Biochemist: The target is the [ribosomal protein bS18]-alanine N-acetyltransferase from Simiduia. What site does the 66-residue minibinder cover?

Target sequence: MTHVSAQLRLLIPSDIDAVMAIETVAHSHPWKRQSMDDSLAGHHRCVGCVVNEELVGFYIASMGGGDAELLDIAIHPSQRGRGLADLLMGDLIQWAEKKAETVFLEVRISNHKAISVYQRHDFIEVGERPNYYPTANGKEHALIMARYLR

Starting binder: RIDDEIKRLSSPEFLLWLAERRFRNLLRRFEENGGRIDDDLREDIQGFLYWVEFSIILGVPRQTDI

Computed backbone of the complex, before any changes:
Amino acid sequence: MTHVSAQLRLLIPSDIDAVMAIETVAHSHPWKRQSMDDSLAGHHRCVGCVVNEELVGFYIASMGGGDAELLDIAIHPSQRGRGLADLLMGDLIQWAEKKAETVFLEVRISNHKAISVYQRHDFIEVGERPNYYPTANGKEHALIMARYLR
Amino acid sequence: RIDDEIKRLSSPEFLLWLAERRFRNLLRRFEENGGRIDDDLREDIQGFLYWVEFSIILGVPRQTDI
């Protein structure tokens, strides 16, 4: 059996179709295409995860004022459970360490799998945003999580 | 501690808290640079302004389900 390693690369505006294909299947309330176009063309860090020459995941992060924030992270559902989220989080942290004091994220309070991934990357729960995320029957809180770098 | 400060915030107040925090950090760096805006600080300011547009003005939601 040939093991094919995942590779990370910076995303560029021409990646928009591949990125949106993942975004729309990975999230219940995906970003609008225009928001993703703005990220790919703007001041966000956009990193893709490639397996067998196919984009299968990505993250979008901001840097500013000594803080970084994870804005969007997605793994194609067919590729979940293979440590790809850990690879993307590792890259985010390595990049953020260059200039940030703290990295923030918000996550659905019910998403225990995602929270476990973030805790493995030394994020801790630091607060909540009430009723931030839509659900099928209403809304749920977001947990605010942070990792101190300095 | 950050966790102590955030525990008392509502959803809109977290983004405002974060905006103020980022701005205060930029001001501190400006003062540390002797009142100068070098390329690194300029880039950080541009990132902050873009974050304000993206997060506060346009209100783009965060997507962290993995």

Structural biologist: Every structure and outcome here is computed, and none comes from an assay. The binder's helices lie across target strands bearing F104 and V126, the target's G64–G66 loop, and a patch around target W31 and H44. Its tail reaches toward target I73 and Y118. Each round edits the template, the best binder so far.

Biochemist: Is R22Q likely to improve, impair or maintain binding?

Structural biologist: Likely improve, so it becomes the template. Glutamine gives up arginine's hydrogen bonds to target S62 and G64 but still rests against G64, G65 and D67. Binder E43 gains a salt bridge to target K99. A smaller polar residue may fit this loop better.

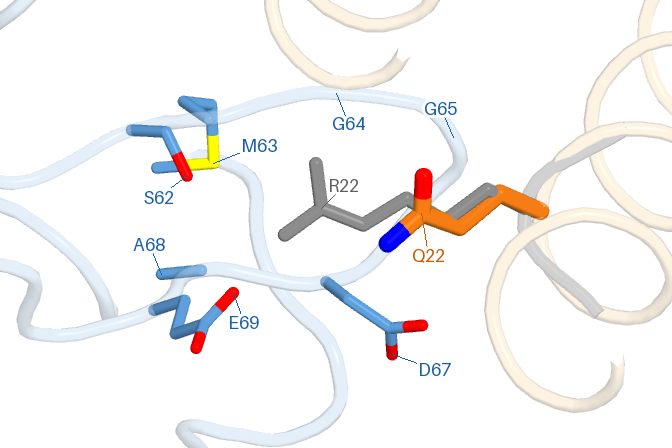
R22Q near target G64, G65 and D67, with the old side chain gray, the new one orange and target residues blue. In every panel, a dashed line is a polar contact in that particular model; the discussion ignores those that don't recur across predictions.

Biochemist: How does Y50D alter the interaction?

Structural biologist: The predicted strength is about the same, and the template stays. Tyrosine touches target G42, H43 and H44 and hydrogen-bonds to the D38 backbone. Aspartate keeps only H43, where a new hydrogen bond may compensate.

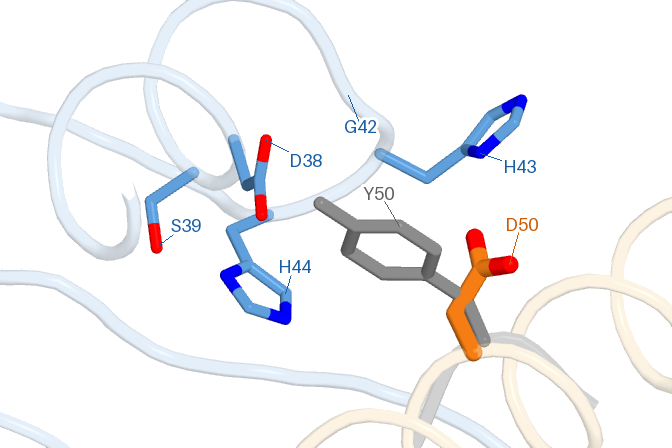
Y50D near target D38, H43 and H44.

Biochemist: How does Q63N+I66D compare with the template in affinity?

Structural biologist: It is predicted to fall short. Binder N63 keeps the backbone hydrogen bonds, trading target W31 for E23. Binder D66 abandons isoleucine's hydrophobic pocket of target I73, A85, A114, V117 and Y118. A charge probably suits that pocket poorly, though neither edit is isolated.

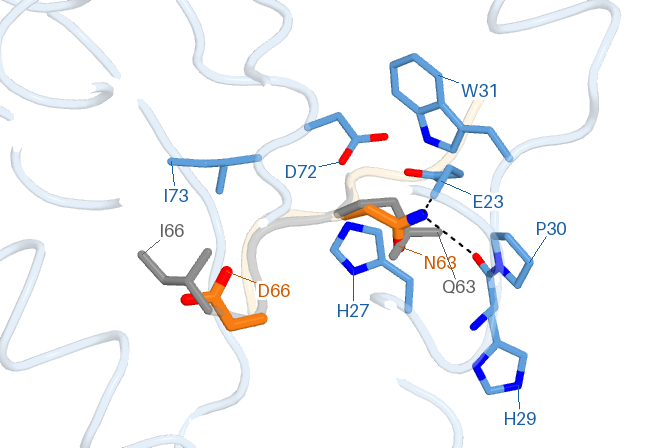
Q63N+I66D near target E23, W31 and I73.

Biochemist: Is D3M+F48Q predicted to be an improvement?

Structural biologist: No, a step backward. Methionine meets target V126 as aspartate does, and either residue at binder position 48 only grazes the glycine loop. Binder R62 loses its salt bridge to target E106, but the edited positions explain little.

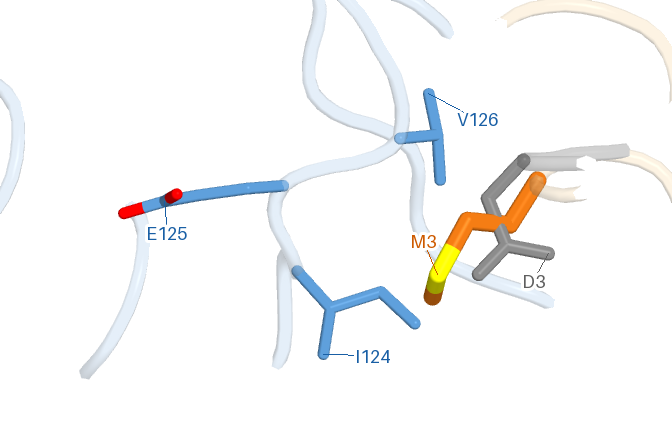
D3M beside target V126.

Biochemist: What is the expected effect of F54D?

Structural biologist: Negative. Phenylalanine nestles against target W31, H44 and L71, whereas aspartate offers just a hydrogen bond to H44. This largely nonpolar patch apparently needs hydrophobic cover.

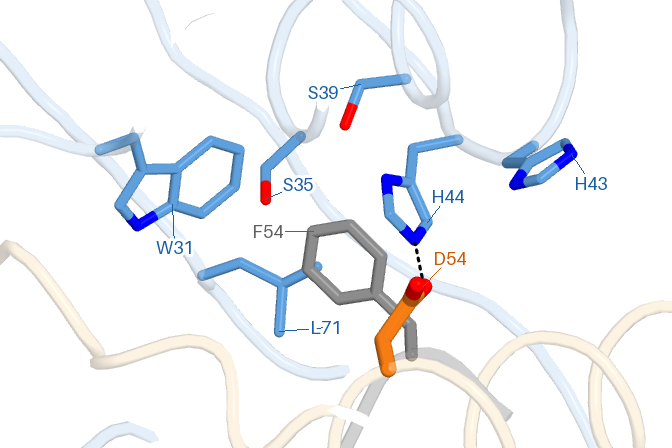
F54D among target W31, H44 and L71.

Biochemist: Would I6D+V60I+Q63N strengthen, weaken or maintain binding?

Structural biologist: Probably maintain it, by prediction, so the template stands. Binder D6 mostly withdraws from target V126, binder I60 retains target W31 and S35, and binder N63 again bonds to target E23. This tolerance of Q63N points to I66D as the earlier liability.

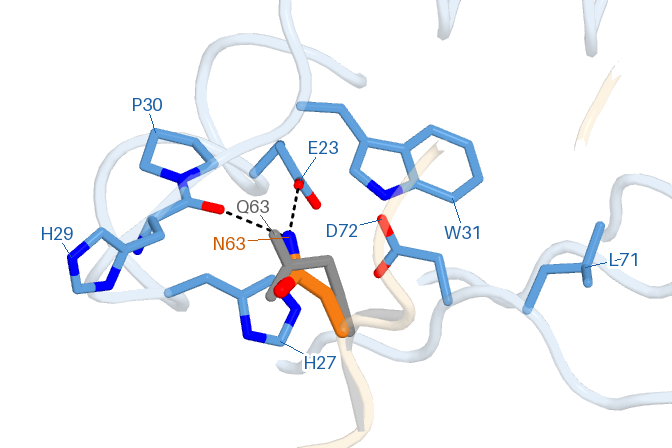
Q63N near target E23, H27 and H29.

Biochemist: What does L18I+D44P+D65N do to the interaction?

Structural biologist: The modelled interaction is diminished. Binder I18 still meets target F104, but proline drops the hydrogen bond to target G65. Neutral asparagine exchanges a salt bridge to target R108 and a hydrogen bond to N111 for packing and a backbone bond at R108. Either loss could matter.

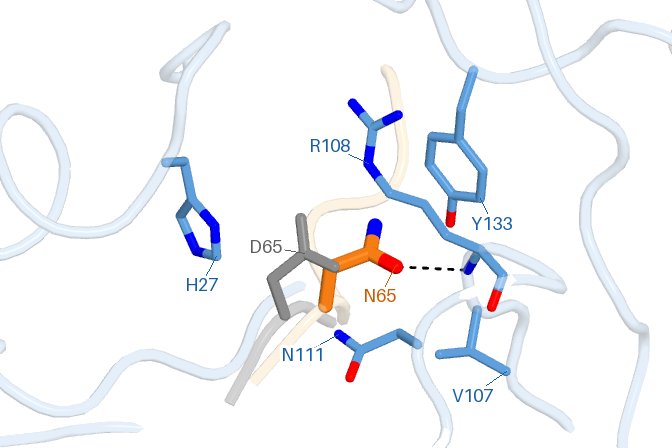
D65N near target R108 and N111.

Biochemist: How does Q22Y measure up to the template?

Structural biologist: Its predicted affinity falls far short. Tyrosine keeps target G64 and D67 but loses G65, and binder L26 and D44 also lose packing on that loop. The rigid ring may disturb a close fit.

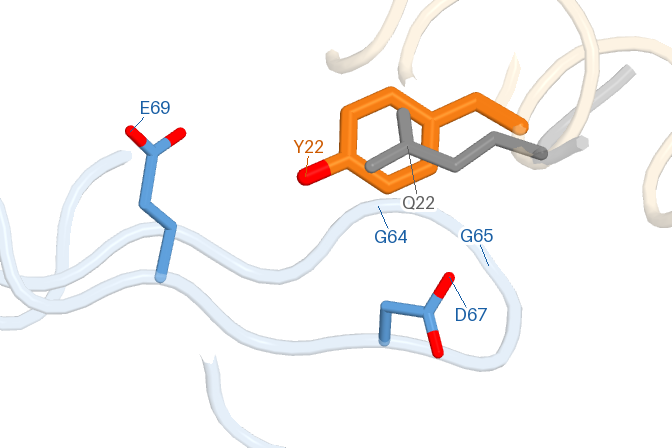
Q22Y beside target G64, G65 and D67.

Biochemist: Is I6L+Q22R+V60L expected to do better than the template?

Structural biologist: No, worse. Binder L6 adds target I144, and arginine forms a salt bridge with target E69. However, binder L60 loses target S35, and binder F54 slips off target W31 and L71. The result fits a preference for glutamine at 22 without singling it out.

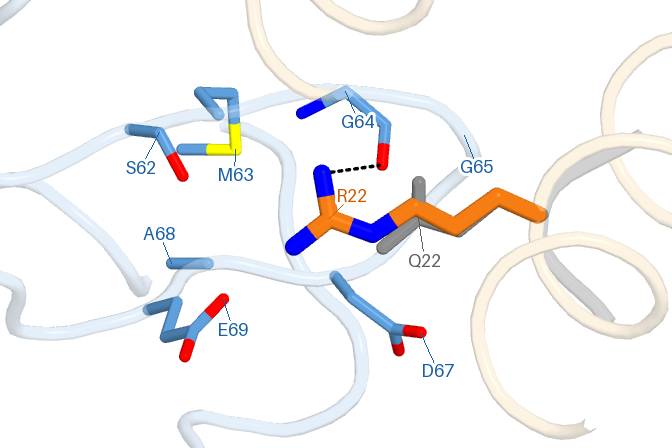
Q22R near target G64, D67 and E69.

Biochemist: Briefly, what is the predicted effect of F48I+Y50E+D65R?

Structural biologist: Negative. Isoleucine settles against target G64 and G65, and glutamate hydrogen-bonds to target H43. But binder R65 forfeits aspartate's links to target R108 and N111. Reversing the charge beside an arginine plausibly outweighs the gains.

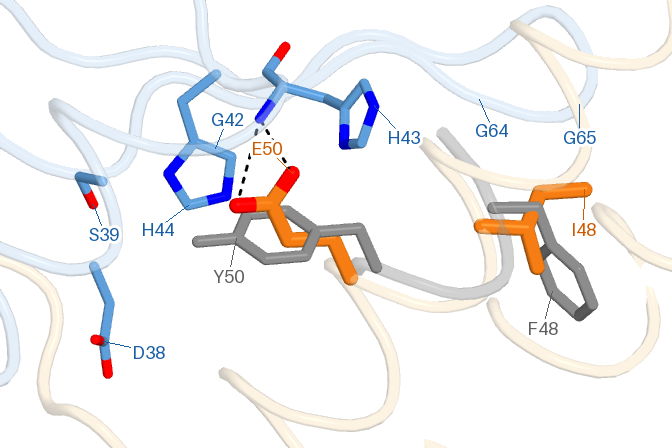
Y50E and F48I near target H43, H44, G64 and G65.

Biochemist: What is your estimate for F14V+F54Y+I66G?

Structural biologist: It is expected to impair binding greatly. Valine loses phenylalanine's reach to target F104 and E106, and glycine has no side chain for the pocket around target V117. Tyrosine gains hydrogen bonds to target S35 and S39 but leaves L71. Lost hydrophobic packing may add up across all three.

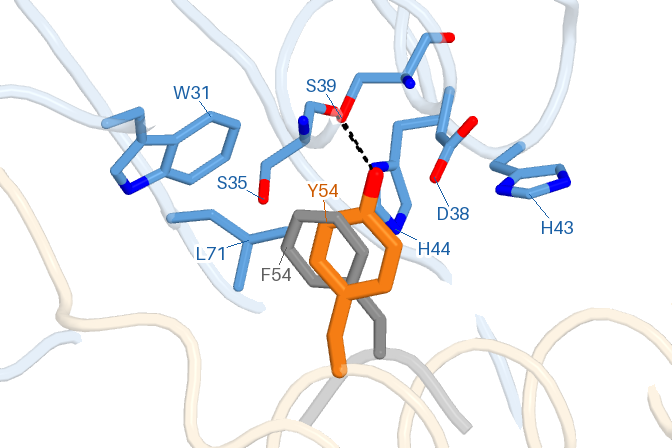
F54Y near target W31, S35 and S39.

Biochemist: How does I6V+R28E change the interaction?

Structural biologist: It leaves predicted binding about level, so neither edit is kept. Valine preserves the contact with target V126. Glutamate loses arginine's salt bridge to target E101, which therefore seems dispensable.

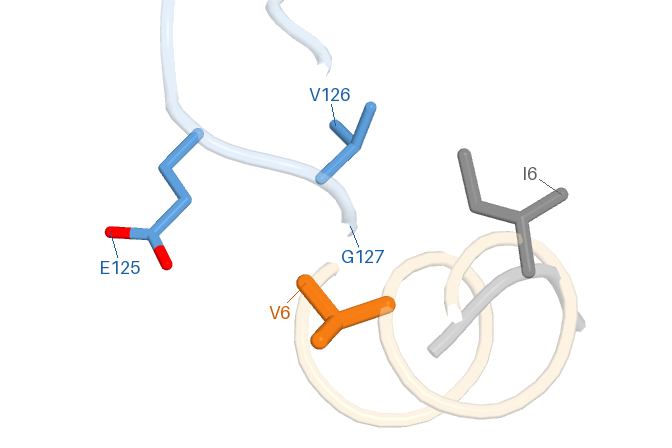
I6V beside target V126, with the old binder laid onto the new pose.

Biochemist: Where does D3A+R36E+L58K stand against the template?

Structural biologist: It outperforms it in predicted affinity, and all three edits carry forward. Alanine still touches target V126, and binder position 36 has no lasting contact either way. Lysine forms a salt bridge with target D38, which leucine only brushes, and binder D40 pairs with target K99. These charge pairs may help, but no edit is tested alone.

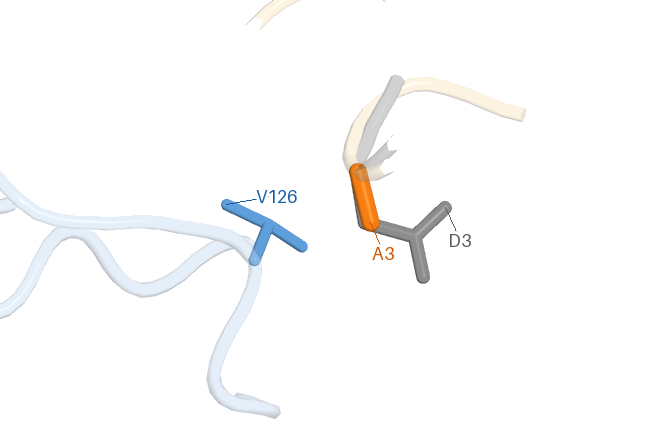
D3A beside target V126.

Biochemist: Does P61Y come out as an improvement?

Structural biologist: No, a predicted setback. The backbone hydrogen bond to target W31 survives, but tyrosine leans on target Y132 and P134 instead of W31. Proline's fit there, and perhaps its rigidity, seem more useful.

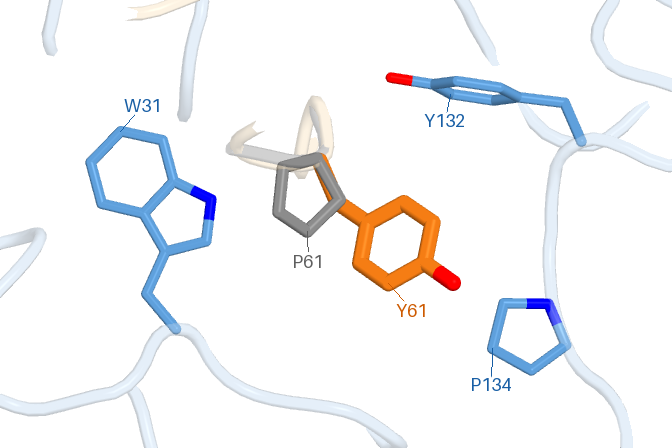
P61Y among target W31, Y132 and P134.

Biochemist: The computed effect of E43M+F54W?

Structural biologist: Neutral, so the template holds. Methionine loses the salt bridge to target K99. Tryptophan keeps phenylalanine's partners and adds target S35 and D38. A larger ring seems to fit, though the edits could offset each other.

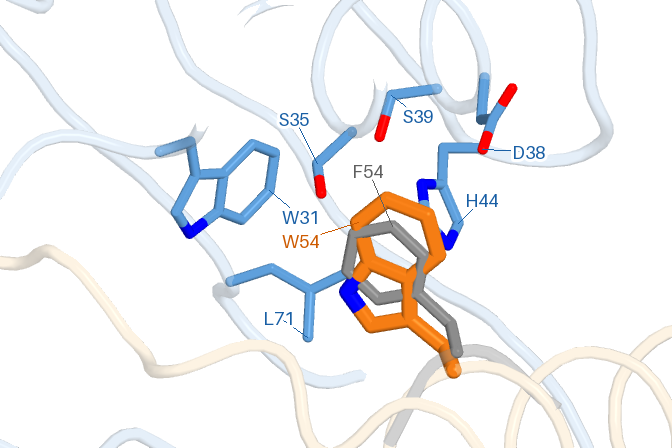
F54W among target W31, D38, H44 and L71.

Biochemist: Should R8G+Y50D help, hurt or preserve binding?

Structural biologist: It is predicted to help, and becomes the template. Binder position 8 has no stable target contact before or after, and aspartate again trades tyrosine's broader contacts for a hydrogen bond to target H43. Y50D alone is neutral on the earlier template, so glycine or the changed background may matter. The contacts do not settle it.

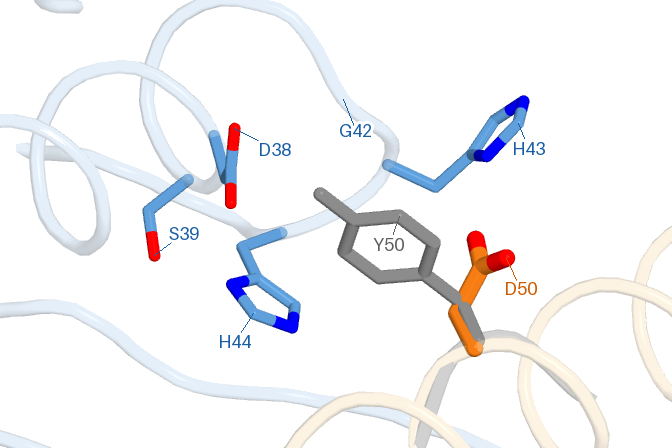
Y50D near target G42, H43 and H44.

Biochemist: How does F14K+N25Y+T64R affect the interaction?

Structural biologist: It is sharply diminished in the prediction. Lysine loses phenylalanine's contact with target R129, a like charge, and bonds to the E128 backbone. Tyrosine loses asparagine's hydrogen bond to target E101. Arginine adds contacts, including a salt bridge to target E69, but may crowd threonine's niche. The blame cannot be apportioned.

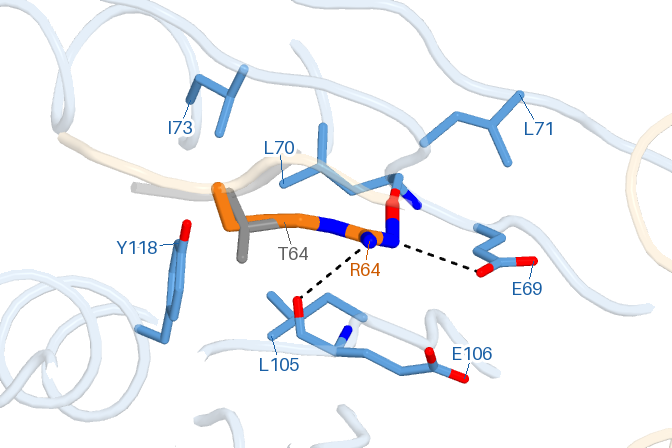
T64R among target E69, L70, E106 and Y118.

Biochemist: How does L15V+F54L+I66R compare in affinity?

Structural biologist: It is predicted to trail the template. Valine scarcely reaches target R129, leucine keeps phenylalanine's partners, and arginine leaves the hydrophobic pocket around target V117. The vacated pocket is a plausible cause, though not an isolated one.

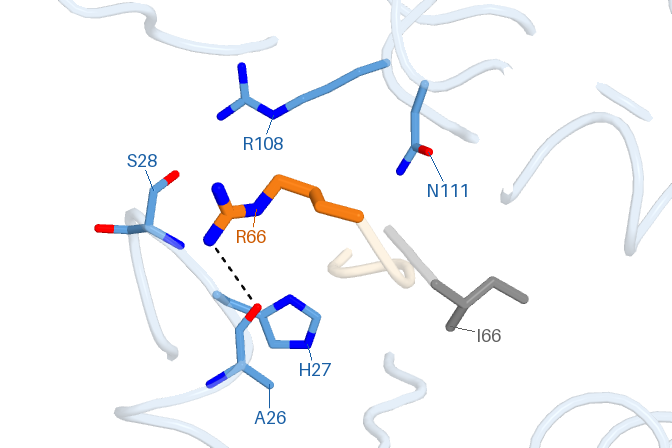
I66R near target A26, H27 and N111, with the old binder laid onto the new pose.

Biochemist: Which design is best overall?

Structural biologist: The one carrying D3A+R8G+R22Q+R36E+Y50D+L58K. It is predicted to bind far better than the start, with a confidently modelled interface.

Final binder: RIADEIKGLSSPEFLLWLAERQFRNLLRRFEENGGEIDDDLREDIQGFLDWVEFSIIKGVPRQTDI

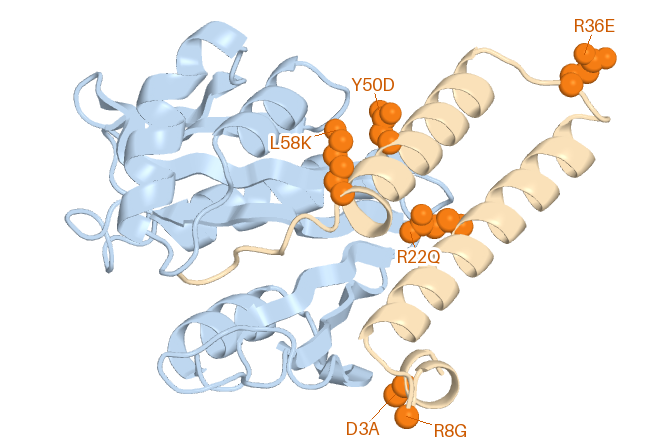
The final complex, with the target pale blue, the binder pale orange and side chains that differ from the start as orange spheres.

Biochemist: What does this target want from a binder?

Structural biologist: The predictions favor hydrophobic anchors: an aromatic ring at binder position 54 over target W31, H44 and L71, proline at 61 against target W31, and isoleucine at 66 in the pocket around target V117. They also favor keeping binder F14, a small T64, and acidic D65 facing target R108. The evidence for those three, and for I66, comes only from combined edits.

Around the anchors, they favor glutamine at binder position 22 beside the target's glycine loop, and possibly lysine at 58 opposite target D38. Binder positions 6, 50 and 63 tolerate some change. The predictions argue against a bulky ring at 22 or 61, aspartate at 54, removing the negative charge at 65, and a charge or glycine at 66.